# Side-chain swaps in an antibody Fv against mycoredoxin

Target, mycoredoxin: MSIASIDTYTPAAGSVTMFSTGWCGYCKRLKSQLDAQGIAYTEVNIEEVDGTAELVASVNGGNQTVPTLIFPDGSTATNPSAREVSERIG

Starting Fv, with heavy (H:) and light (L:) chains each numbered sequentially: VH: EVQLVQSGAEVKKPGSSVKVSCKASGGSFSNYAYSWVRQAPGQGLEWMGVINLALGRTNYAQKFQGRVTITADESTSTAYMELSSLRSEDTAVYYCARGLGPKYLFDALAYWGQGTLVTVSS VL: NFMLTQPHSVSESPGKTVTISCTRSSGDIADPFVQWYQQRPGSAPTTVIYDDDERPSGVPDRFSGSIDSSSNSASLTISGLKTEDEADYYCQSLDTDLKQWVFGGGTKLTVL

Predicted structure:
């Protein structure tokens, strides 16, 4: 069993990886905003993919807070605005 | 500093078209969204549409779909709005406005041109 | 399709606080953002609040924005009113289905 890492989930330029759950209201709001702007994302459900809840906790001070995003440069953001996402996907 | 300078006032007859220009300076032209907003005398603001050349996207308000065309010329750093089939209700000040940040289409309208009065009268 | 409804006018004395409401007729006011614009007579609008509660550089901190999901409304609050704040104020939000900006009808603020 491999340990989930930021490198594994670092996306290609122009897109982001979004960690979510099925019942996340903030995740739905962010997806709606990204869809309106035409920003590409790959959604990873932390309840379905082993190791990803721990990965999310590792960048959130021990909390499995969603949405959590990984950008092409390997940096992360927790519940960012669509403006912040657009600026960072460069 | 960002500046948007619009073309001068125009008087038009019903049924004709008008094309308003908006020359931008003080930044990279192609990366930002340029919106057009109009304001009839004594009335509120009405959004017409937006272009962002770097994104290759143009969107129009449903009310103006089929009558409005928004374009931009990178070489002159100029955005354009053309409104066809003019009628008296189209008498308004037409503003161009630039988005706050790059690579964003639906953005806050951070920088505004001085406005262009278009009067439609018979 | 939705409308943003603002009061036609509000008034308040210098030094006091005023709140201008912006109520969304359908859908969620929080989806996706609310901006606020100030327009003085004879001038182009300027941005005073973007992304619900952010101030552009140069806008005094006595301007603040907020969202109230229970009333499906946004508010612009101006404290320490000055005569220079006398203007028309417009809220704006995005129709995410039609992909178009929608402005509120505008509120004339009078400082007496």
């Amino acid at each position: 069993m491999s340990i989930a890492s930021i490198d594994t989930y670092t996306p290609a330029a122009g897109s982001v990886t979004m960690f979510s759950t099925g019942w996340c209201g903030y995740c739905k709001r962010l997806k709606s905003q990204l869809d309106a702007q035409g920003i590409a994302y790959t959604e990873v459900n932390i309840e379905e993919v082993d190791g990803t809840a721990e990965l999310v906790a590792s960048v959130n001070g021990g909390n499995q807070t969603v949405p959590t995003l990984i950008f092409p440069d390997g940096s992360t953001a927790t519940n960012p605005s669509a403006r912040e996402v657009s600026e960072r996907i460069g | 500093e960002v500046q948007l300078v619009q073309s001068g006032a125009e008087v038009k007859k019903p049924g004709s078209s008008v094309k308003v220009s908006c020359k931008a300076s003080g930044g990279s032209f192609s990366n930002y969204a340029y919106s057009w907003v109009r304001q009839a005398p004594g009335q509120g603001l009405e959004w017409m549409g937006v272009i962002n050349l770097a994104l290759g996207r143009t969107n129009y308000a449903q009310k103006f779909q089929g009558r409005v065309t928004i374009t931009a010329d990178e070489s002159t750093s100029t955005a354009y709005m053309e409104l066809s089939s003019l009628r008296s209700e189209d008498t308004a000040v037409y503003y161009c406005a630039r988005g706050l940040g790059p690579k964003y289409l639906f953005d806050a309208l951070a920088y505004w041109g001085q406005g262009t009065l278009v009067t439609v009268s018979s | 399709n939705f409308m943003l409804t603002q009061p036609h006018s509000v008034s308040e004395s210098p030094g006091k606080t005023v709140t201008i409401s912006c109520t969304r007729s359908s859908g969620d006011i929080a989806d996706p953002f609310v901006q606020w614009y100030q327009q003085r007579p004879g001038s182009a609008p300027t941005t005073v609040i973007y992304d619900d509660d952010e101030r552009p550089s140069g806008v005094p901190d006595r301007f603040s924005g907020s969202i109230d999901s229970s009333s499906n409304s946004a508010s612009l609050t101006i404290s320490g009113l000055k005569t220079e704040d006398e203007a028309d104020y417009y809220c704006q939000s995005l129709d995410t289905d039609l992909k178009q900006w929608v402005f509120g009808g505008g509120t004339k603020l009078t400082v007496l």

All structures and outcomes here come from computation, not measurement.

## H:p.Lys103Gly

What happens when glycine replaces this CDR-H3 lysine?

Result: Predicted affinity falls, and the starting design remains the reference. H:Lys103 hydrogen-bonds to target Ser86 through its backbone, whereas the variant cannot be placed reliably. Glycine keeps those backbone atoms, so added loop flexibility may be the cause.

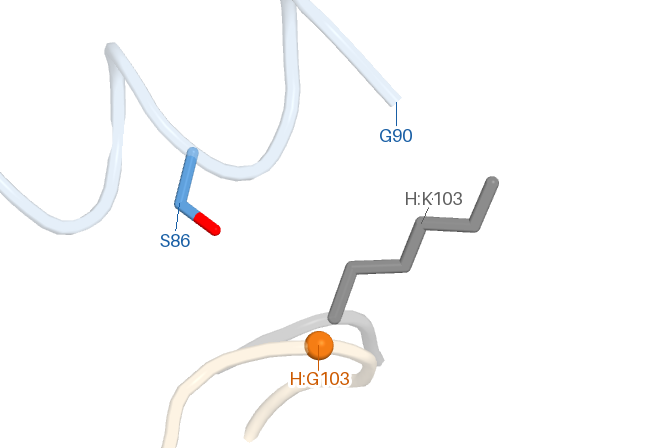
H:p.Lys103Gly near target Ser86 and Gly90, with the old side chain gray, the new residue orange and target residues blue. Each close-up shows one of several predicted models, with close polar atoms joined by dashes; some don't hold up in repeat predictions, and the text doesn't count them.

## H:p.Arg57Ser

How does serine compare with arginine in CDR-H2?

Result: The variant is predicted to bind far more weakly and is dropped. H:Arg57 hydrogen-bonds to the backbone of target Gln37. Serine is probably too short to reach, though its placement is uncertain.

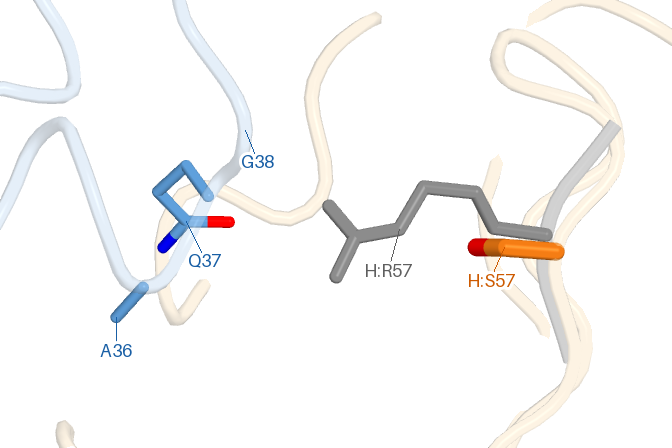
H:p.Arg57Ser laid onto the reference pose, with target Ala36, Gln37 and Gly38.

## L:p.Lys99Gln

What follows from putting glutamine at this CDR-L3 position?

Result: Computed binding is about the same, so the reference stays. Both residues only graze target Asp35 and Ala36, which suggests that the lysine's charge contributes little.

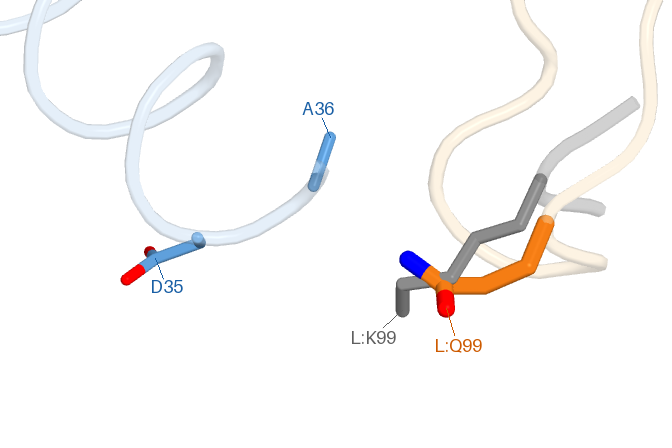
L:p.Lys99Gln beside target Asp35 and Ala36.

## H:p.Asp107Trp

How does tryptophan fare in place of this CDR-H3 aspartate?

Result: Predicted affinity falls sharply, and aspartate stays. H:Asp107 forms a salt bridge with target Arg83. Tryptophan removes the negative charge and adds a large ring, and no dependable bound arrangement emerges.

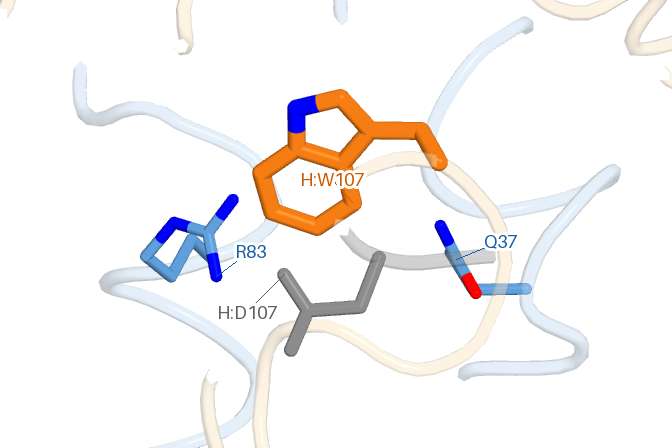
H:p.Asp107Trp overlaid on the reference pose, with target Gln37 and Arg83.

## L:p.Asp51Thr

What does threonine do at this CDR-L2 position?

Result: Computed binding goes far down, so the swap is discarded. L:Asp51 also makes a salt bridge with target Arg83, which neutral threonine cannot do. The variant's contacts are uncertain, but that arginine appears to need both acidic partners.

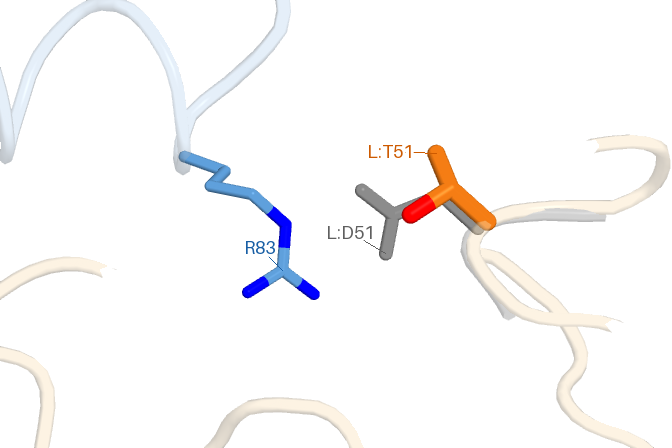
L:p.Asp51Thr laid onto the reference pose beside target Arg83.

## H:p.Phe106Gln

What is the effect of trading this CDR-H3 ring for an amide?

Result: The swap is expected to reduce affinity greatly and is not kept. H:Phe106 rests against target Gln37 and hydrogen-bonds to it through the binder backbone. The variant yields no trustworthy placement; the ring may hold that backbone in position.

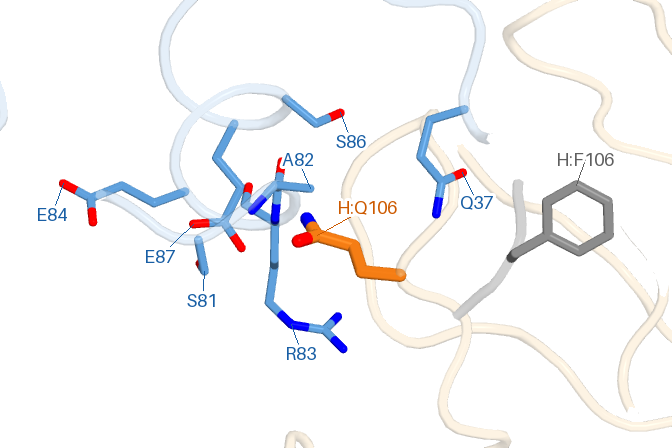
H:p.Phe106Gln overlaid on the reference pose, with target residues including Gln37, Ala82 and Arg83.

## H:p.Tyr104Arg

How does the design respond to arginine at this CDR-H3 position?

Result: Predicted affinity is essentially unchanged, and tyrosine stays. H:Tyr104 lies against target Gln37, Ala82, Arg83 and Ser86 and hydrogen-bonds to the Arg83 backbone. Arginine still contacts target Arg83 and Ser86, but brings like charges together, and the bond from H:Lys103 to target Ser86 disappears. The contacts do not explain why this costs so little.

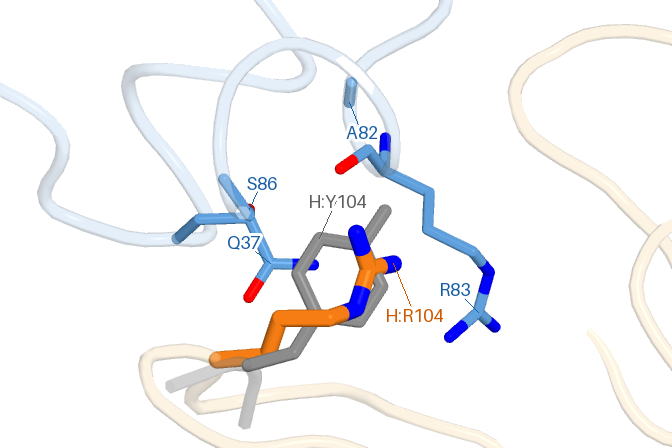
H:p.Tyr104Arg among target Gln37, Ala82, Arg83 and Ser86.

## H:p.Tyr104Asp and H:p.Phe106Gln

What happens when these two CDR-H3 aromatics change together?

Result: Predicted affinity is much lower, and neither swap is kept. Both rings that lie against target Gln37 are gone, and the modelled complex is unreliable. H:p.Phe106Gln alone causes a large drop, so the aspartate's share is unknown.

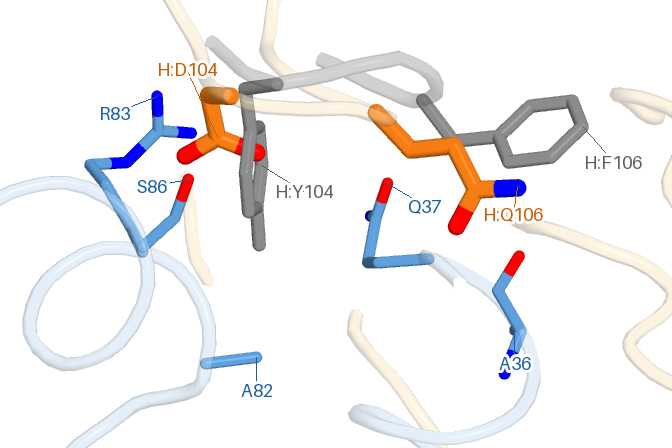
H:p.Tyr104Asp and H:p.Phe106Gln laid onto the reference pose, with target residues including Gln37, Arg83 and Ser86.

## H:p.Lys103Pro

How does proline compare with lysine in CDR-H3?

Result: The variant is predicted to bind more weakly, leaving the reference unchanged. Its placement is too uncertain to show whether the backbone bond to target Ser86 survives. Proline restricts a backbone and glycine loosens it, so both may disturb a loop shape that lysine supports.

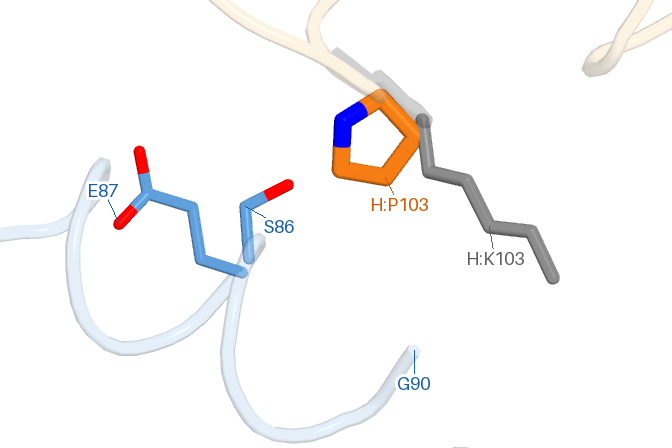
H:p.Lys103Pro near target Ser86, Glu87 and Gly90.

## H:p.Gly101Thr

What comes of adding a side chain at this CDR-H3 glycine?

Result: Predicted affinity rises, and the variant becomes the reference. Glycine hardly reaches target Arg83, while threonine sits against it and forms a hydrogen bond. These gains seem to outweigh the loss, in this model, of the bond between H:Lys103 and target Ser86.

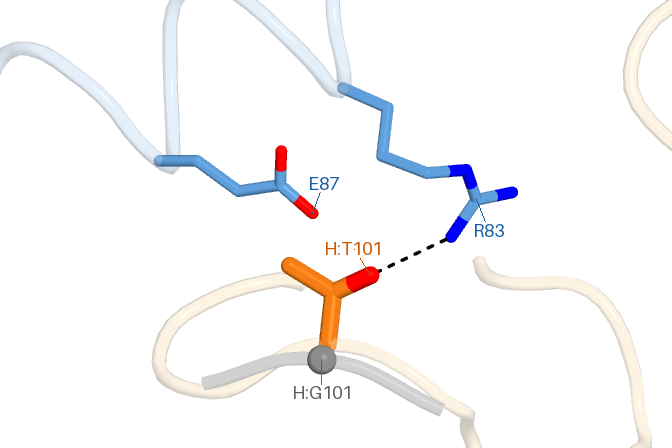
H:p.Gly101Thr beside target Arg83 and Glu87.

## L:p.Asp31Tyr and L:p.Pro32Ser

What do these neighbouring CDR-L1 swaps do together?

Result: The variant is predicted to bind more tightly, and both swaps enter the reference. L:Asp31 hydrogen-bonds to target Ser32; tyrosine instead lies along target Lys28 and Arg29, with a backbone bond to target Gln33. The long stems of basic residues can offer a ring a good surface.

L:Pro32 makes backbone bonds to target Arg29 and Gln33 and leans on the latter, whereas serine only brushes them. L:Phe33 also gains contact with target Arg29. Neither swap can be credited alone.

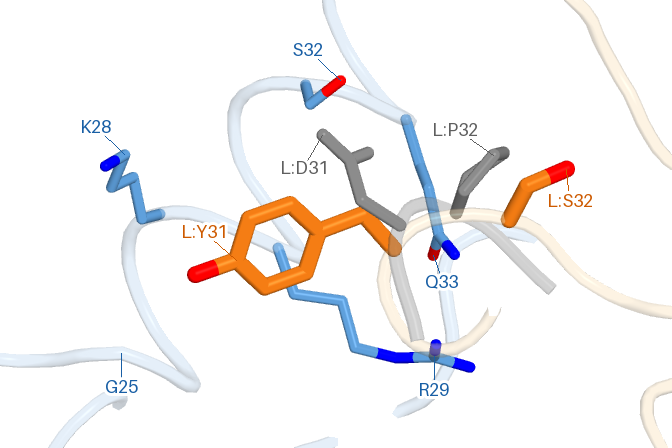
L:p.Asp31Tyr and L:p.Pro32Ser with target Gly25, Lys28, Arg29, Ser32 and Gln33.

## L:p.Tyr31Phe

What happens without this CDR-L1 tyrosine's hydroxyl?

Result: Computed binding holds roughly steady, and the reference keeps tyrosine. Phenylalanine covers the same target Lys28 and Arg29 but lacks the backbone bond to target Gln33. Neither that bond nor the hydroxyl appears essential.

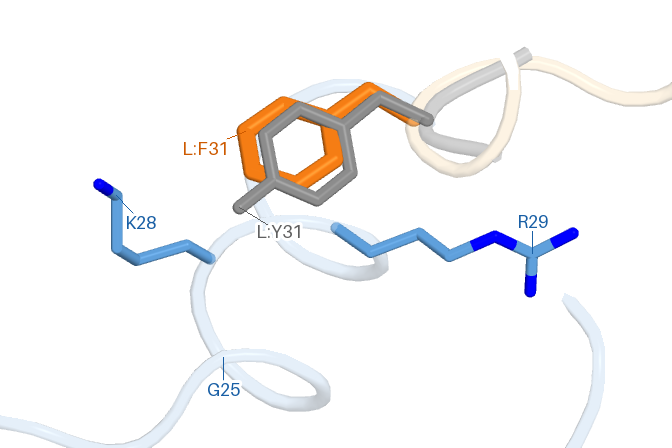
L:p.Tyr31Phe near target Gly25, Lys28 and Arg29.

## L:p.Phe33Ser

How does serine fare in place of this CDR-L1 phenylalanine?

Result: Computed binding goes up, making this variant the reference. L:Phe33 presses against target Arg29, Gln33 and Ser81, while serine scarcely meets the first two. Lost contact does not explain the gain, though a smaller residue might let nearby loops settle better.

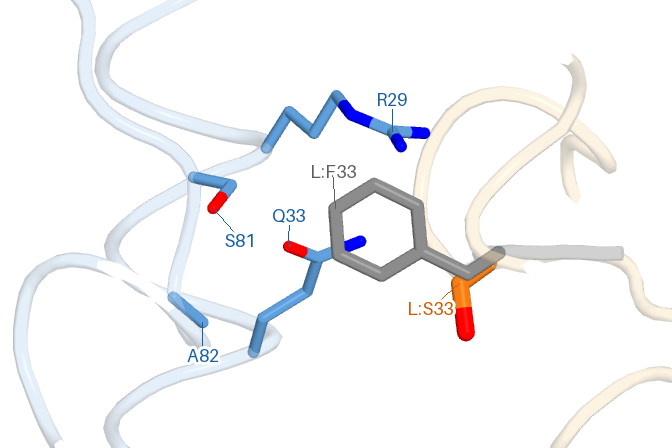
L:p.Phe33Ser with target Arg29, Gln33, Ser81 and Ala82.

## H:p.Asp107Gly

What does glycine do in place of the CDR-H3 aspartate?

Result: Predicted affinity is far lower, so the reference stands. The group that forms the salt bridge with target Arg83 is removed, and no reliable complex is found. Since tiny glycine and bulky tryptophan both fare badly, lost charge is the likely common cause.

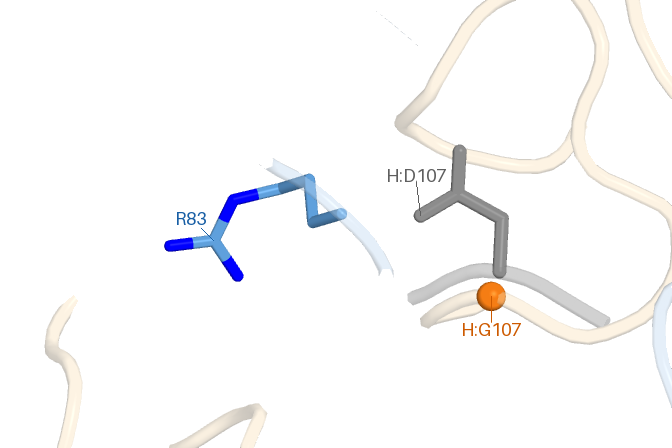
H:p.Asp107Gly overlaid on the reference pose beside target Arg83.

## H:p.Tyr104Glu

How does glutamate compare with tyrosine in CDR-H3?

Result: The swap is expected to reduce affinity steeply and is rejected. Glutamate keeps contact with target Gln37 and Ser86, gaining a salt bridge to target Arg83 and a hydrogen bond to Ser86. It loses tyrosine's packing against target Ala82 and Arg83 and the bond to the Arg83 backbone.

The tolerated arginine swap preserves packing against target Arg83, so that fit may matter more than charge. Another acid may also be unwelcome where H:Asp107 and L:Asp51 already pair with that residue.

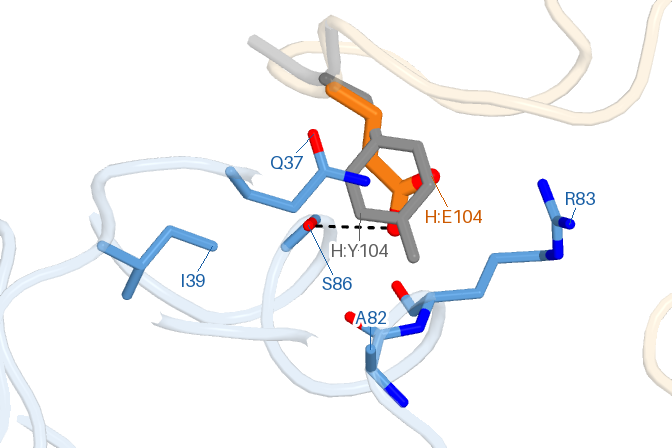
H:p.Tyr104Glu among target Gln37, Ile39, Ala82, Arg83 and Ser86.

## H:p.Gly101Thr, L:p.Asp31Tyr, L:p.Pro32Ser and L:p.Phe33Ser combined

The best design carries these four swaps and is predicted to bind far more tightly than the start. Its interface is modelled with moderate confidence and again includes the bond from H:Lys103 to target Ser86.

Final Fv: VH: EVQLVQSGAEVKKPGSSVKVSCKASGGSFSNYAYSWVRQAPGQGLEWMGVINLALGRTNYAQKFQGRVTITADESTSTAYMELSSLRSEDTAVYYCARGLTPKYLFDALAYWGQGTLVTVSS VL: NFMLTQPHSVSESPGKTVTISCTRSSGDIAYSSVQWYQQRPGSAPTTVIYDDDERPSGVPDRFSGSIDSSSNSASLTISGLKTEDEADYYCQSLDTDLKQWVFGGGTKLTVL

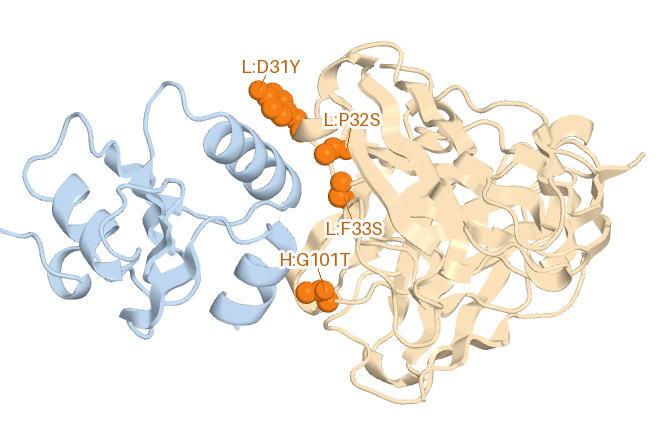
The final complex, with the target pale blue, the binder pale orange and side chains that differ from the start as orange spheres.

The predictions favor surrounding target Arg83 with acids at H:107 and L:51, threonine at H:101, and packing from H:Tyr104 and L:Tyr50. At target Gln37, they favor the long hydrogen-bond donor H:Arg57 and the ring of H:Phe106, alongside backbone bonds from H:Leu105 and H:Phe106. Target Arg29 is met by a salt bridge from L:Asp52, the backbone of L:Ala30 and an aromatic ring at L:31, the last tested only alongside L:Ser32. Serine is preferred to phenylalanine at L:33.

The same predictions argue against removing either acid paired with target Arg83, shortening H:Arg57 to serine, replacing the H:Phe106 ring with an amide, placing glutamate at H:104, or putting glycine or proline at H:103.